The target is a bacterial DUF86 domain-containing protein.

Target sequence: MKDYKIFLRHILTEAEVLERNSVNLRYDDFINNEILCRAFIRSLEIIGEAVKNIPDNIKEKYSDVEWKKLAGMRDKLIHHYFGIDYEMIWDAINRKIPQLKIQVERMIEKES

Starting nanobody, numbered sequentially along the chain: EVQLVESGGGLVQAGGSLRLSCVASGITIEFDLLAWYRQPPGNERDWVATILASLTFYADSVKGRFTVSRDNAKNTLYLQMNSLEPEDTATYYCWDNVNQIWGQGTLVTVSS

The two are predicted to dock like this:
Amino acid sequence: MKDYKIFLRHILTEAEVLERNSVNLRYDDFINNEILCRAFIRSLEIIGEAVKNIPDNIKEKYSDVEWKKLAGMRDKLIHHYFGIDYEMIWDAINRKIPQLKIQVERMIEKES
Amino acid sequence: EVQLVESGGGLVQAGGSLRLSCVASGITIEFDLLAWYRQPPGNERDWVATILASLTFYADSVKGRFTVSRDNAKNTLYLQMNSLEPEDTATYYCWDNVNQIWGQGTLVTVSS
Repeated sequence: MKDYKIFLRHILTEAEVLERNSVNLRYDDFINNEILCRAFIRSLEIIGEAVKNIPDNIKEKYSDVEWKKLAGMRDKLIHHYFGIDYEMIWDAINRKIPQLKIQVERMIEKES
Repeated sequence: EVQLVESGGGLVQAGGSLRLSCVASGITIEFDLLAWYRQPPGNERDWVATILASLTFYADSVKGRFTVSRDNAKNTLYLQMNSLEPEDTATYYCWDNVNQIWGQGTLVTVSS
């Protein structure tokens, strides 16, 4: 069994959580919901940590995935403005995470 | 019909324990941001705890005493309340952030 598949499934779970909880969410409601923001940041951090456990040869095979950006996501989210970069979180949740989910689903299918 | 139904409230002496349940019907809560709130007599609803997947967050006033959890097979959210204090007296409500619905509440009374 390929150990890294567990981390691909962790990514899928967190991506589903992020998508489920952002349906019909407005930006103004998001930035004013501190607990939701903290939860989203934590889910994005979990994705970034899982990505660090994906082997380099797999990352090279699926180079359309932004592996480096995903792995470093926590540092980008926290360091900007000496605080939270709400626009970056918003973009990740509404644009990048849905694409990542599709990409990882295909990876799991092809690597089985 | 979509519903959240709380149970498990009652009269308990200070230092005691209770476990509240919130059973969801008409929806599946596995990936939803779920929360417990409480409304002390004559006061506004206060946030108590939040659960999103494996992540939990607590109000400072309940940290270390209360534990939020979820049983996905039973579609049920729980709040384990230990070391209860008279200040914990309130009607406790569960909240599903995705579906924007409240339960009807369950009264907890903590006597001296």

Nothing here comes from a binding experiment; every structure and outcome is a prediction.

## Round 1: F31Y

F31Y presumably leaves predicted binding on par with the starting design. In the binder's CDR1, F31 lies against E16, V17 and R20 on a target helix, and its backbone hydrogen-bonds to the target's N21. Tyrosine keeps all of this except the E16 contact. The hydroxyl seems to add nothing, and F31 stays.

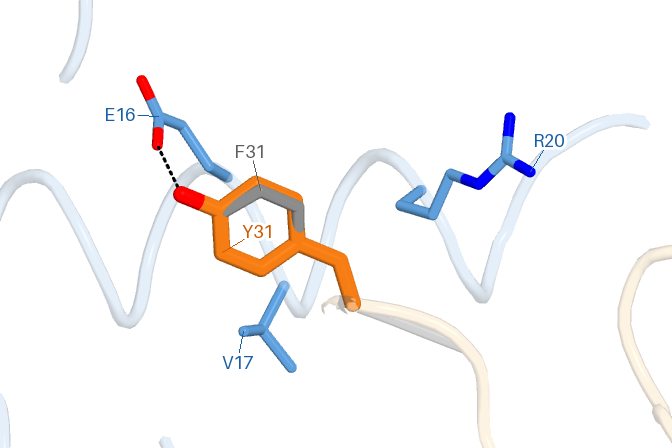
F31Y near the target's E16, V17 and R20, with the old side chain gray, the new one orange and target residues blue. These views use one predicted model apiece and draw its polar contacts as dashes; the description keeps to bonds found in a majority of the models.

## Round 2: L55F

The predicted effect of L55F on binding is neutral. L55, in CDR2, rests on the target's R42, and phenylalanine reaches I46 as well. There appears to be room for a ring but little reward for it, so leucine stays.

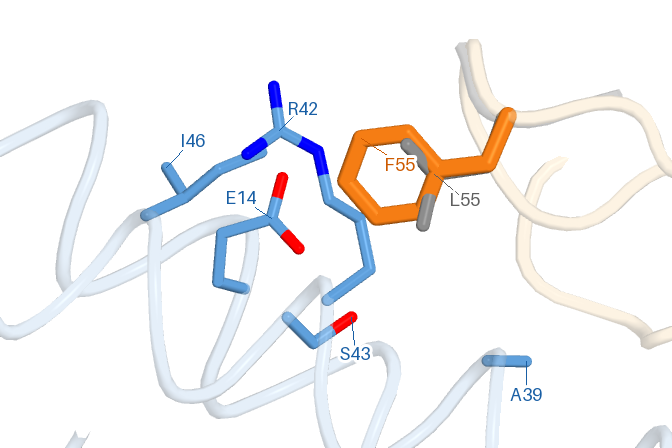
L55F near the target's A39, R42, S43 and I46.

## Round 3: N99Y

N99Y is probably a neutral change in modelled binding. N99, in CDR3, only grazes the target's R20, whereas tyrosine hydrogen-bonds to it. The binder's L55 also reaches the target's I46, and its N97 bonds to the backbone of N21. Extra contacts need not mean a better design, and the substitution is dropped.

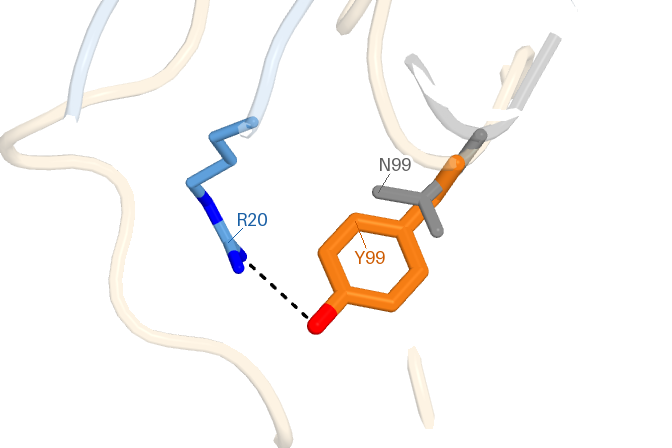
N99Y beside the target's R20.

## Round 4: T28W/D32Y

Consider T28W/D32Y, which is predicted to weaken binding severely. In CDR1, T28 just brushes the target's R20, while D32 forms a salt bridge with it. The variant has no reliable docked structure. Losing the charge pair is a plausible cause, though this round cannot separate the two substitutions. Neither is kept.

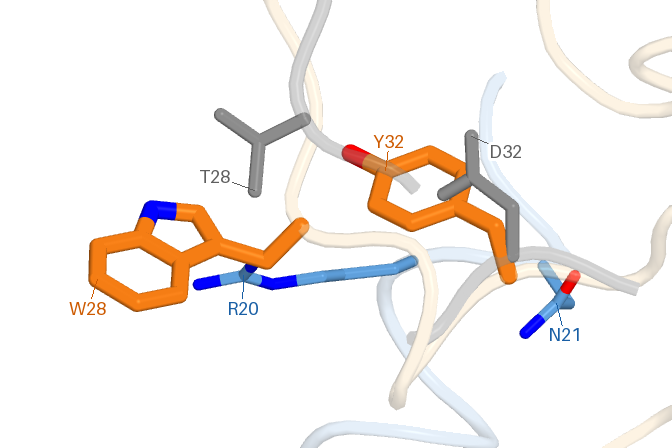
T28W/D32Y near the target's R20 and N21.

## Round 5: L33Y

In the predictions, L33Y appears to boost binding. L33, in CDR1, contacts the target's L36 and hydrogen-bonds through its backbone to N21. Tyrosine keeps both and extends to I35, so the ring probably covers this hydrophobic helical surface more fully. Although the binder's L52 loses contact with V17 and its F57 with A39, the variant becomes the working design.

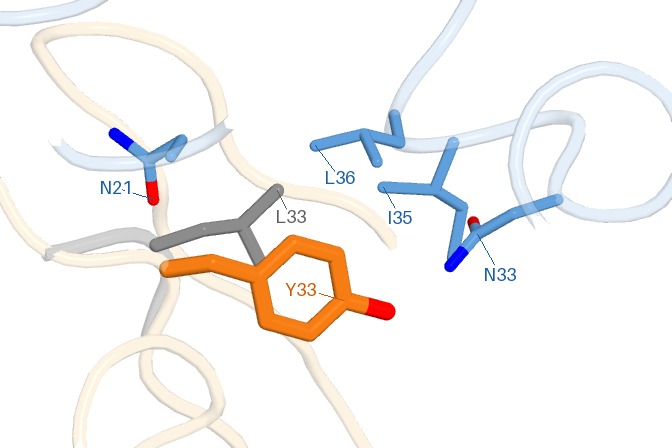
L33Y near the target's N21, N33, I35 and L36.

## Round 6: T50R

If the binder takes on T50R, its predicted engagement with the target is badly impaired. T50, in CDR2, sits against the target's I35, and with arginine no credible complex emerges. A long, charged side chain is probably hard to accommodate against this nonpolar residue. T50 stays.

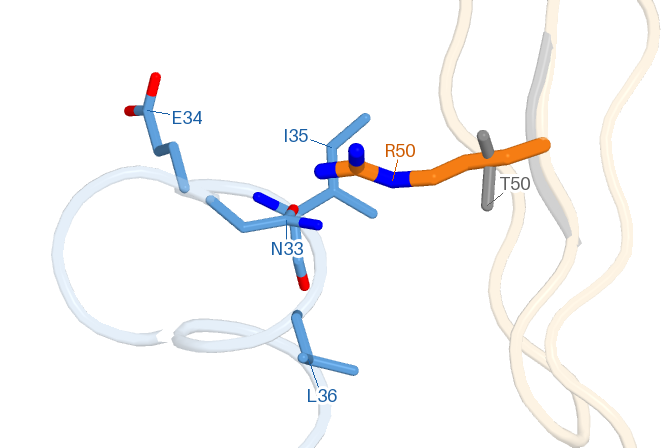
T50R laid onto the earlier design's pose, near the target's N33, E34, I35 and L36.

## Round 7: F31L

F31L presumably makes the binder superior to the working design in predicted binding. Leucine gives up the ring's contact with the target's V17 but keeps the R20 packing and the backbone bond to N21. Meanwhile, the binder's L52 regains V17 and its F57 regains A39. A smaller hydrophobic side chain may let CDR2 settle more closely. F31L is carried forward.

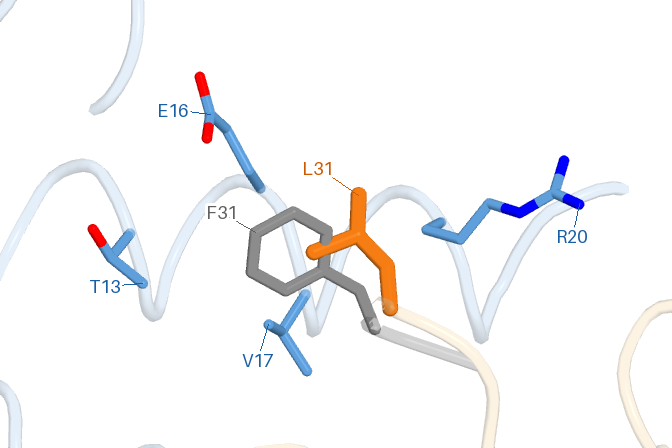
F31L near the target's T13, E16, V17 and R20.

## Round 8: T28S

The computed effect of T28S on binding is neutral. Serine, like threonine, makes only glancing contact with the target's R20, so the methyl group seems dispensable at this edge of the interface. The working design keeps T28.

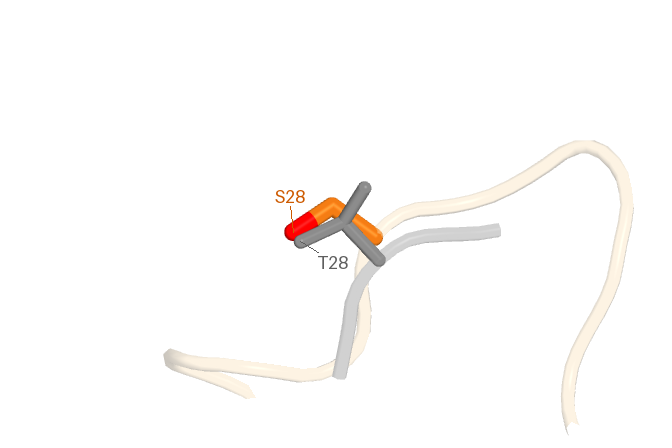
T28S, with no target residue close enough to be drawn.

## Round 9: D32Y

D32Y alone probably gives a far worse binder, according to the predictions. Tyrosine removes the carboxylate that pairs with the target's R20, and again no dependable binding mode is found. This substitution could therefore account for round 4 without T28W. The salt bridge looks important, although the ring's bulk may also hurt. D32 stays.

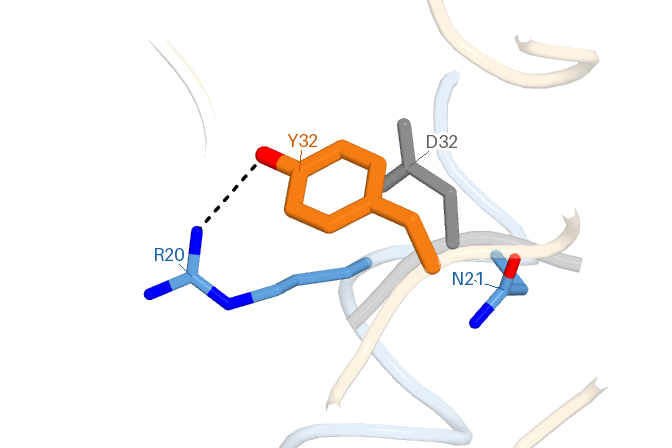
D32Y near the target's R20 and N21.

## Round 10: L52A/L55T

Consider L52A/L55T, which tends to worsen modelled binding. In CDR2, alanine loses L52's contact with the target's V17, while threonine still touches R42. The binder's Y33 picks up V17, N21 and A39, but both it and T50 leave I35, and A53 leaves V17. Reduced hydrophobic bulk is a likely cause, though neither substitution can be singled out. Both are discarded.

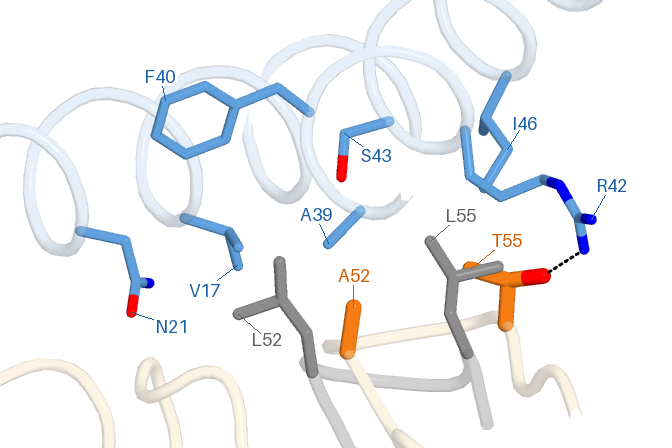
L52A/L55T near the target's V17, N21, A39, F40, R42, S43 and I46.

## Round 11: F57D

In the predictions, F57D appears to compromise binding heavily. F57, in CDR2, spreads over the target's I35, R38 and A39, and aspartate trades that coverage for a salt bridge with R38. The binder's L31 gains V17, but its A53 and L55 lose V17 and R42, respectively. An exposed charge pair seems a poor replacement for broad nonpolar packing, so F57 stays.

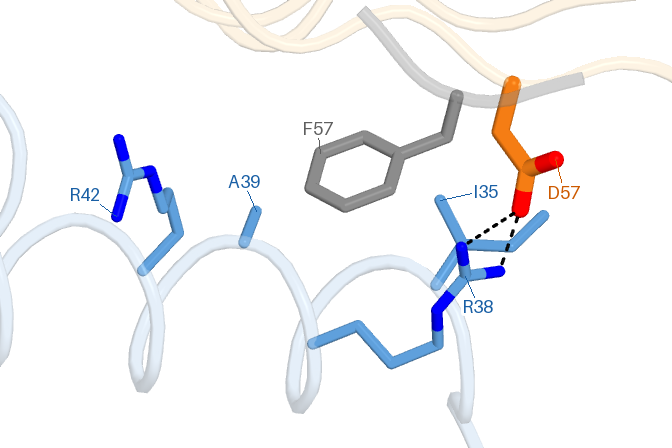
F57D near the target's I35, R38, A39 and R42.

## Round 12: N99E

If the binder takes on N99E, its predicted engagement with the target is enhanced. Asparagine only skims the target's R20, and glutamate makes no lasting contact at all, so direct contacts do not explain the gain. Elsewhere, the binder's T28 forms a backbone hydrogen bond with R20, Y33 reaches A39, and N97 bonds to the backbone of N21, while A53 loses V17 and F57 loses R38. The effect may be indirect. N99E joins the working design.

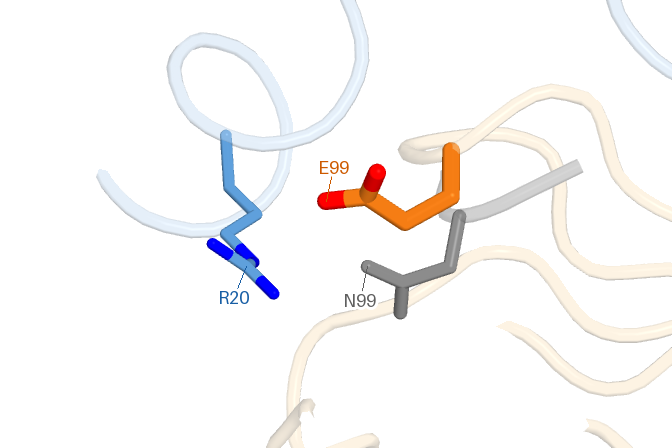
N99E near the target's R20.

## Round 13: F57V/V98N

F57V/V98N presumably makes the binder inferior to the working design in predicted binding. F57, now lying on the target's A39 and R42, becomes a valine that touches only I35. V98, in CDR3, contacts R20 and N21 and makes a backbone hydrogen bond with N24; asparagine instead bonds to N21 and the backbone of R20.

The binder shifts on the target and gains some packing, but its Y33 loses L36 and the bond to N21, and T28 loses its bond to R20. The new polar contacts apparently do not compensate. Either substitution could be responsible, and neither is kept.

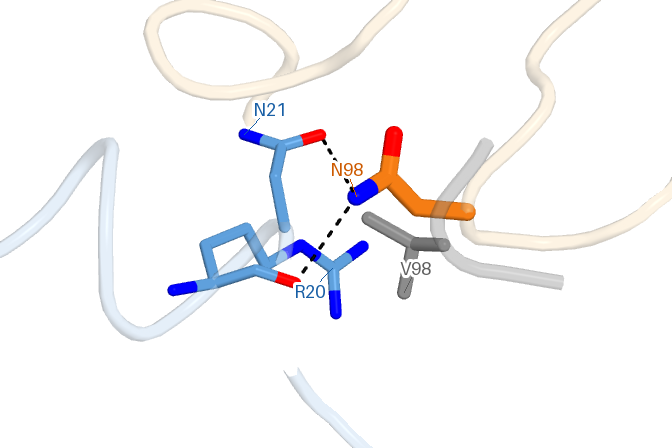
V98N near the target's R20 and N21.

## Round 14: L31R

The predicted effect of L31R on binding is a large reduction. Arginine retains leucine's current contacts with the target's V17, R20 and N21 and adds a salt bridge to E16. However, the binder's T28 and N97 lose their hydrogen bonds to R20 and N21, and Y33 leaves A39. A long cation beside the target's R20 may unsettle the neighboring interactions. L31 stays.

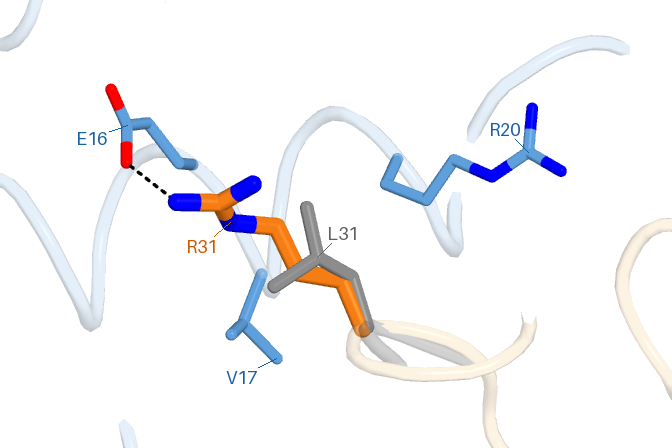
L31R near the target's E16, V17 and R20.

## Round 15: N97V

N97V is probably a much worse binder, in computed terms. N97, in CDR3, hydrogen-bonds to the backbone of the target's N21 and leans on L36. With valine, the binder cannot be placed convincingly. A branched nonpolar side chain cannot supply that bond and may also distort the loop. N97 is retained.

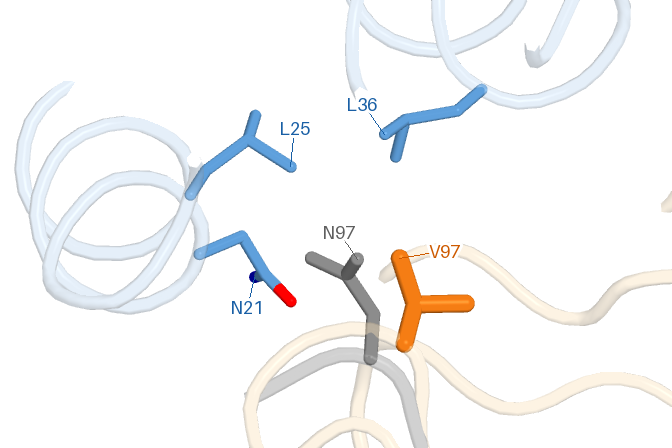
N97V laid onto the earlier design's pose, near the target's N21, L25 and L36.

## Round 16: L52V/N97G

Consider L52V/N97G, which is expected to worsen binding greatly. Valine shortens the binder side chain that spans the target's V17 and A39, and glycine removes the amide serving N21. No trustworthy complex results. This fits a need for asparagine at 97, but L52V may contribute too. Both are dropped.

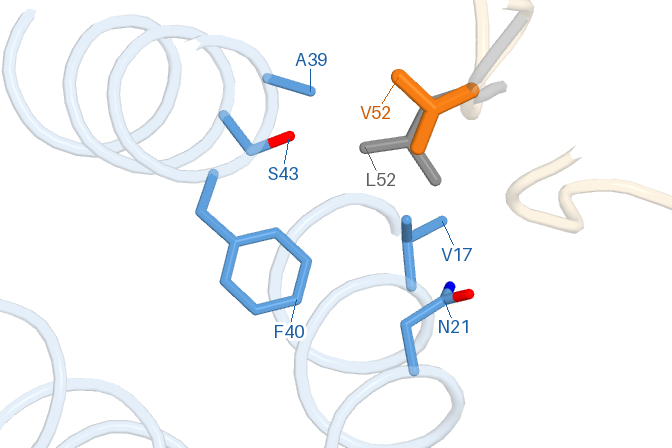
L52V laid onto the earlier design's pose, near the target's V17, N21, A39, F40 and S43.

## Round 17: L52M/E99T

In the predictions, L52M/E99T appears to improve binding. Methionine keeps leucine's contacts with the target's V17 and A39 and reaches F40, while threonine, like glutamate, has no persistent partner. The binder's A53 regains V17, F57 regains R38, and N97 adds a hydrogen bond to N21, though V98 loses its bond to N24.

A longer, flexible side chain may fill the space between the target's helices better. However, position 99 has already mattered without direct contact, so the credit cannot be assigned. Both substitutions enter the working design.

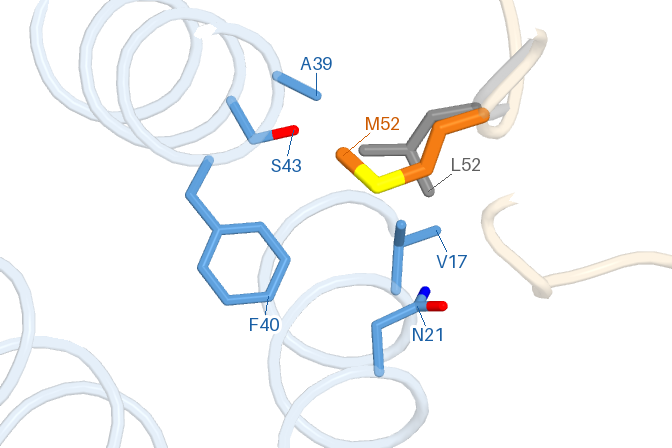
L52M near the target's V17, N21, A39, F40 and S43.

## Round 18: Y33F

If the binder takes on Y33F, its predicted engagement with the target is preserved. Phenylalanine covers the target's I35, L36 and A39 just as tyrosine does and keeps the backbone bond to N21. This suggests that the ring, rather than the hydroxyl, provides the benefit in round 5. Y33 stays.

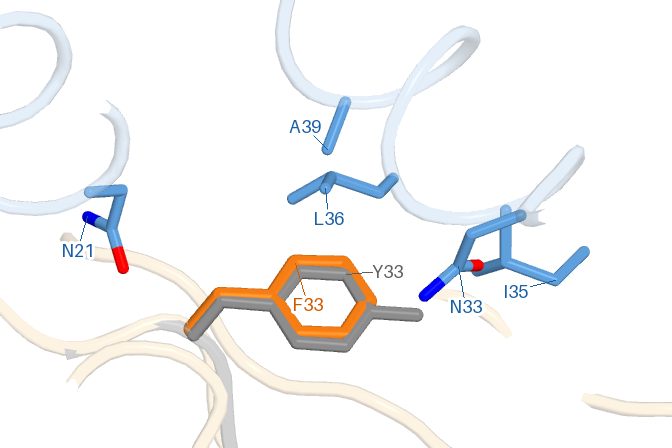
Y33F near the target's N21, N33, I35, L36 and A39.

## Round 19: T50M

T50M presumably leaves predicted binding level with the working design. Threonine rests on the target's I35, whereas methionine only brushes I35 and A39. Since a long neutral side chain is tolerated, arginine's problem in round 6 probably involves its charge or bulky tip more than its length. T50 stays.

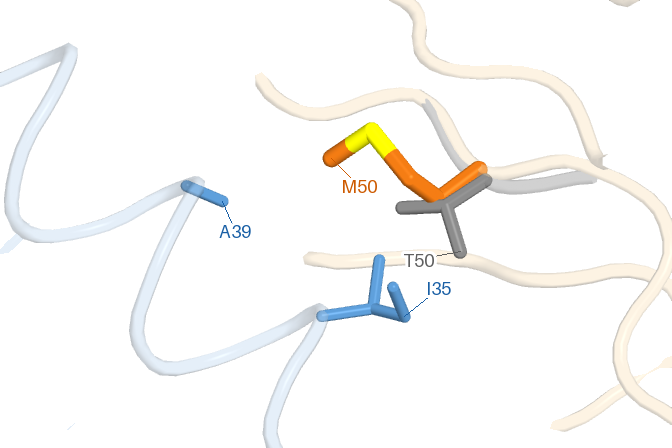
T50M near the target's I35 and A39.

## What the target wants

The best design comes from round 17 and differs from the start by F31L/L33Y/L52M/N99T. It is predicted to bind far better, with a confidently modelled interface.

Final sequence: EVQLVESGGGLVQAGGSLRLSCVASGITIELDYLAWYRQPPGNERDWVATIMASLTFYADSVKGRFTVSRDNAKNTLYLQMNSLEPEDTATYYCWDNVTQIWGQGTLVTVSS

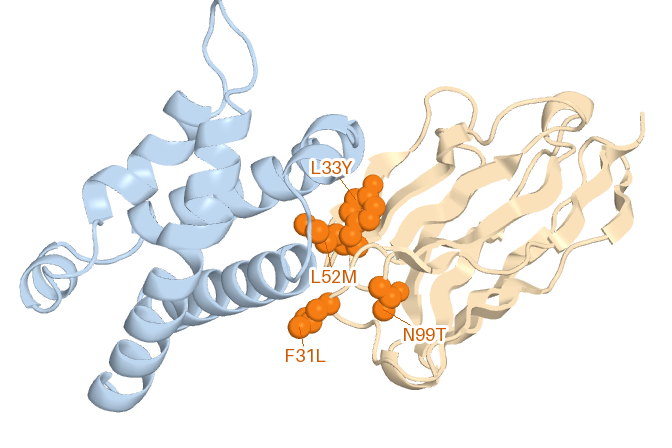
The final complex, with the target pale blue, the binder pale orange and side chains that differ from the start shown as orange spheres.

Around the target's R20 and N21, the predictions favor keeping the binder's polar contacts: D32 for the salt bridge, N97 for hydrogen bonding, and the backbone bonds from positions 31 and 33. Leucine suits position 31 better than an aromatic ring or arginine, and V98 packs alongside.

Over the target's V17, I35, L36, A39 and F40, they favor hydrophobic coverage, with an aromatic ring at binder position 33, phenylalanine at 57, and a long nonpolar side chain such as methionine at 52. The evidence for 52 comes only from paired substitutions. Binder positions 28, 50 and 55 tolerate the neutral alternatives serine, methionine and phenylalanine, respectively, while 99 seems to act indirectly.

The predictions argue against replacing D32 or N97, shrinking the hydrophobic side chains of CDR2, or putting arginine at 31 or 50 or aspartate at 57, even where the charge finds a new salt bridge.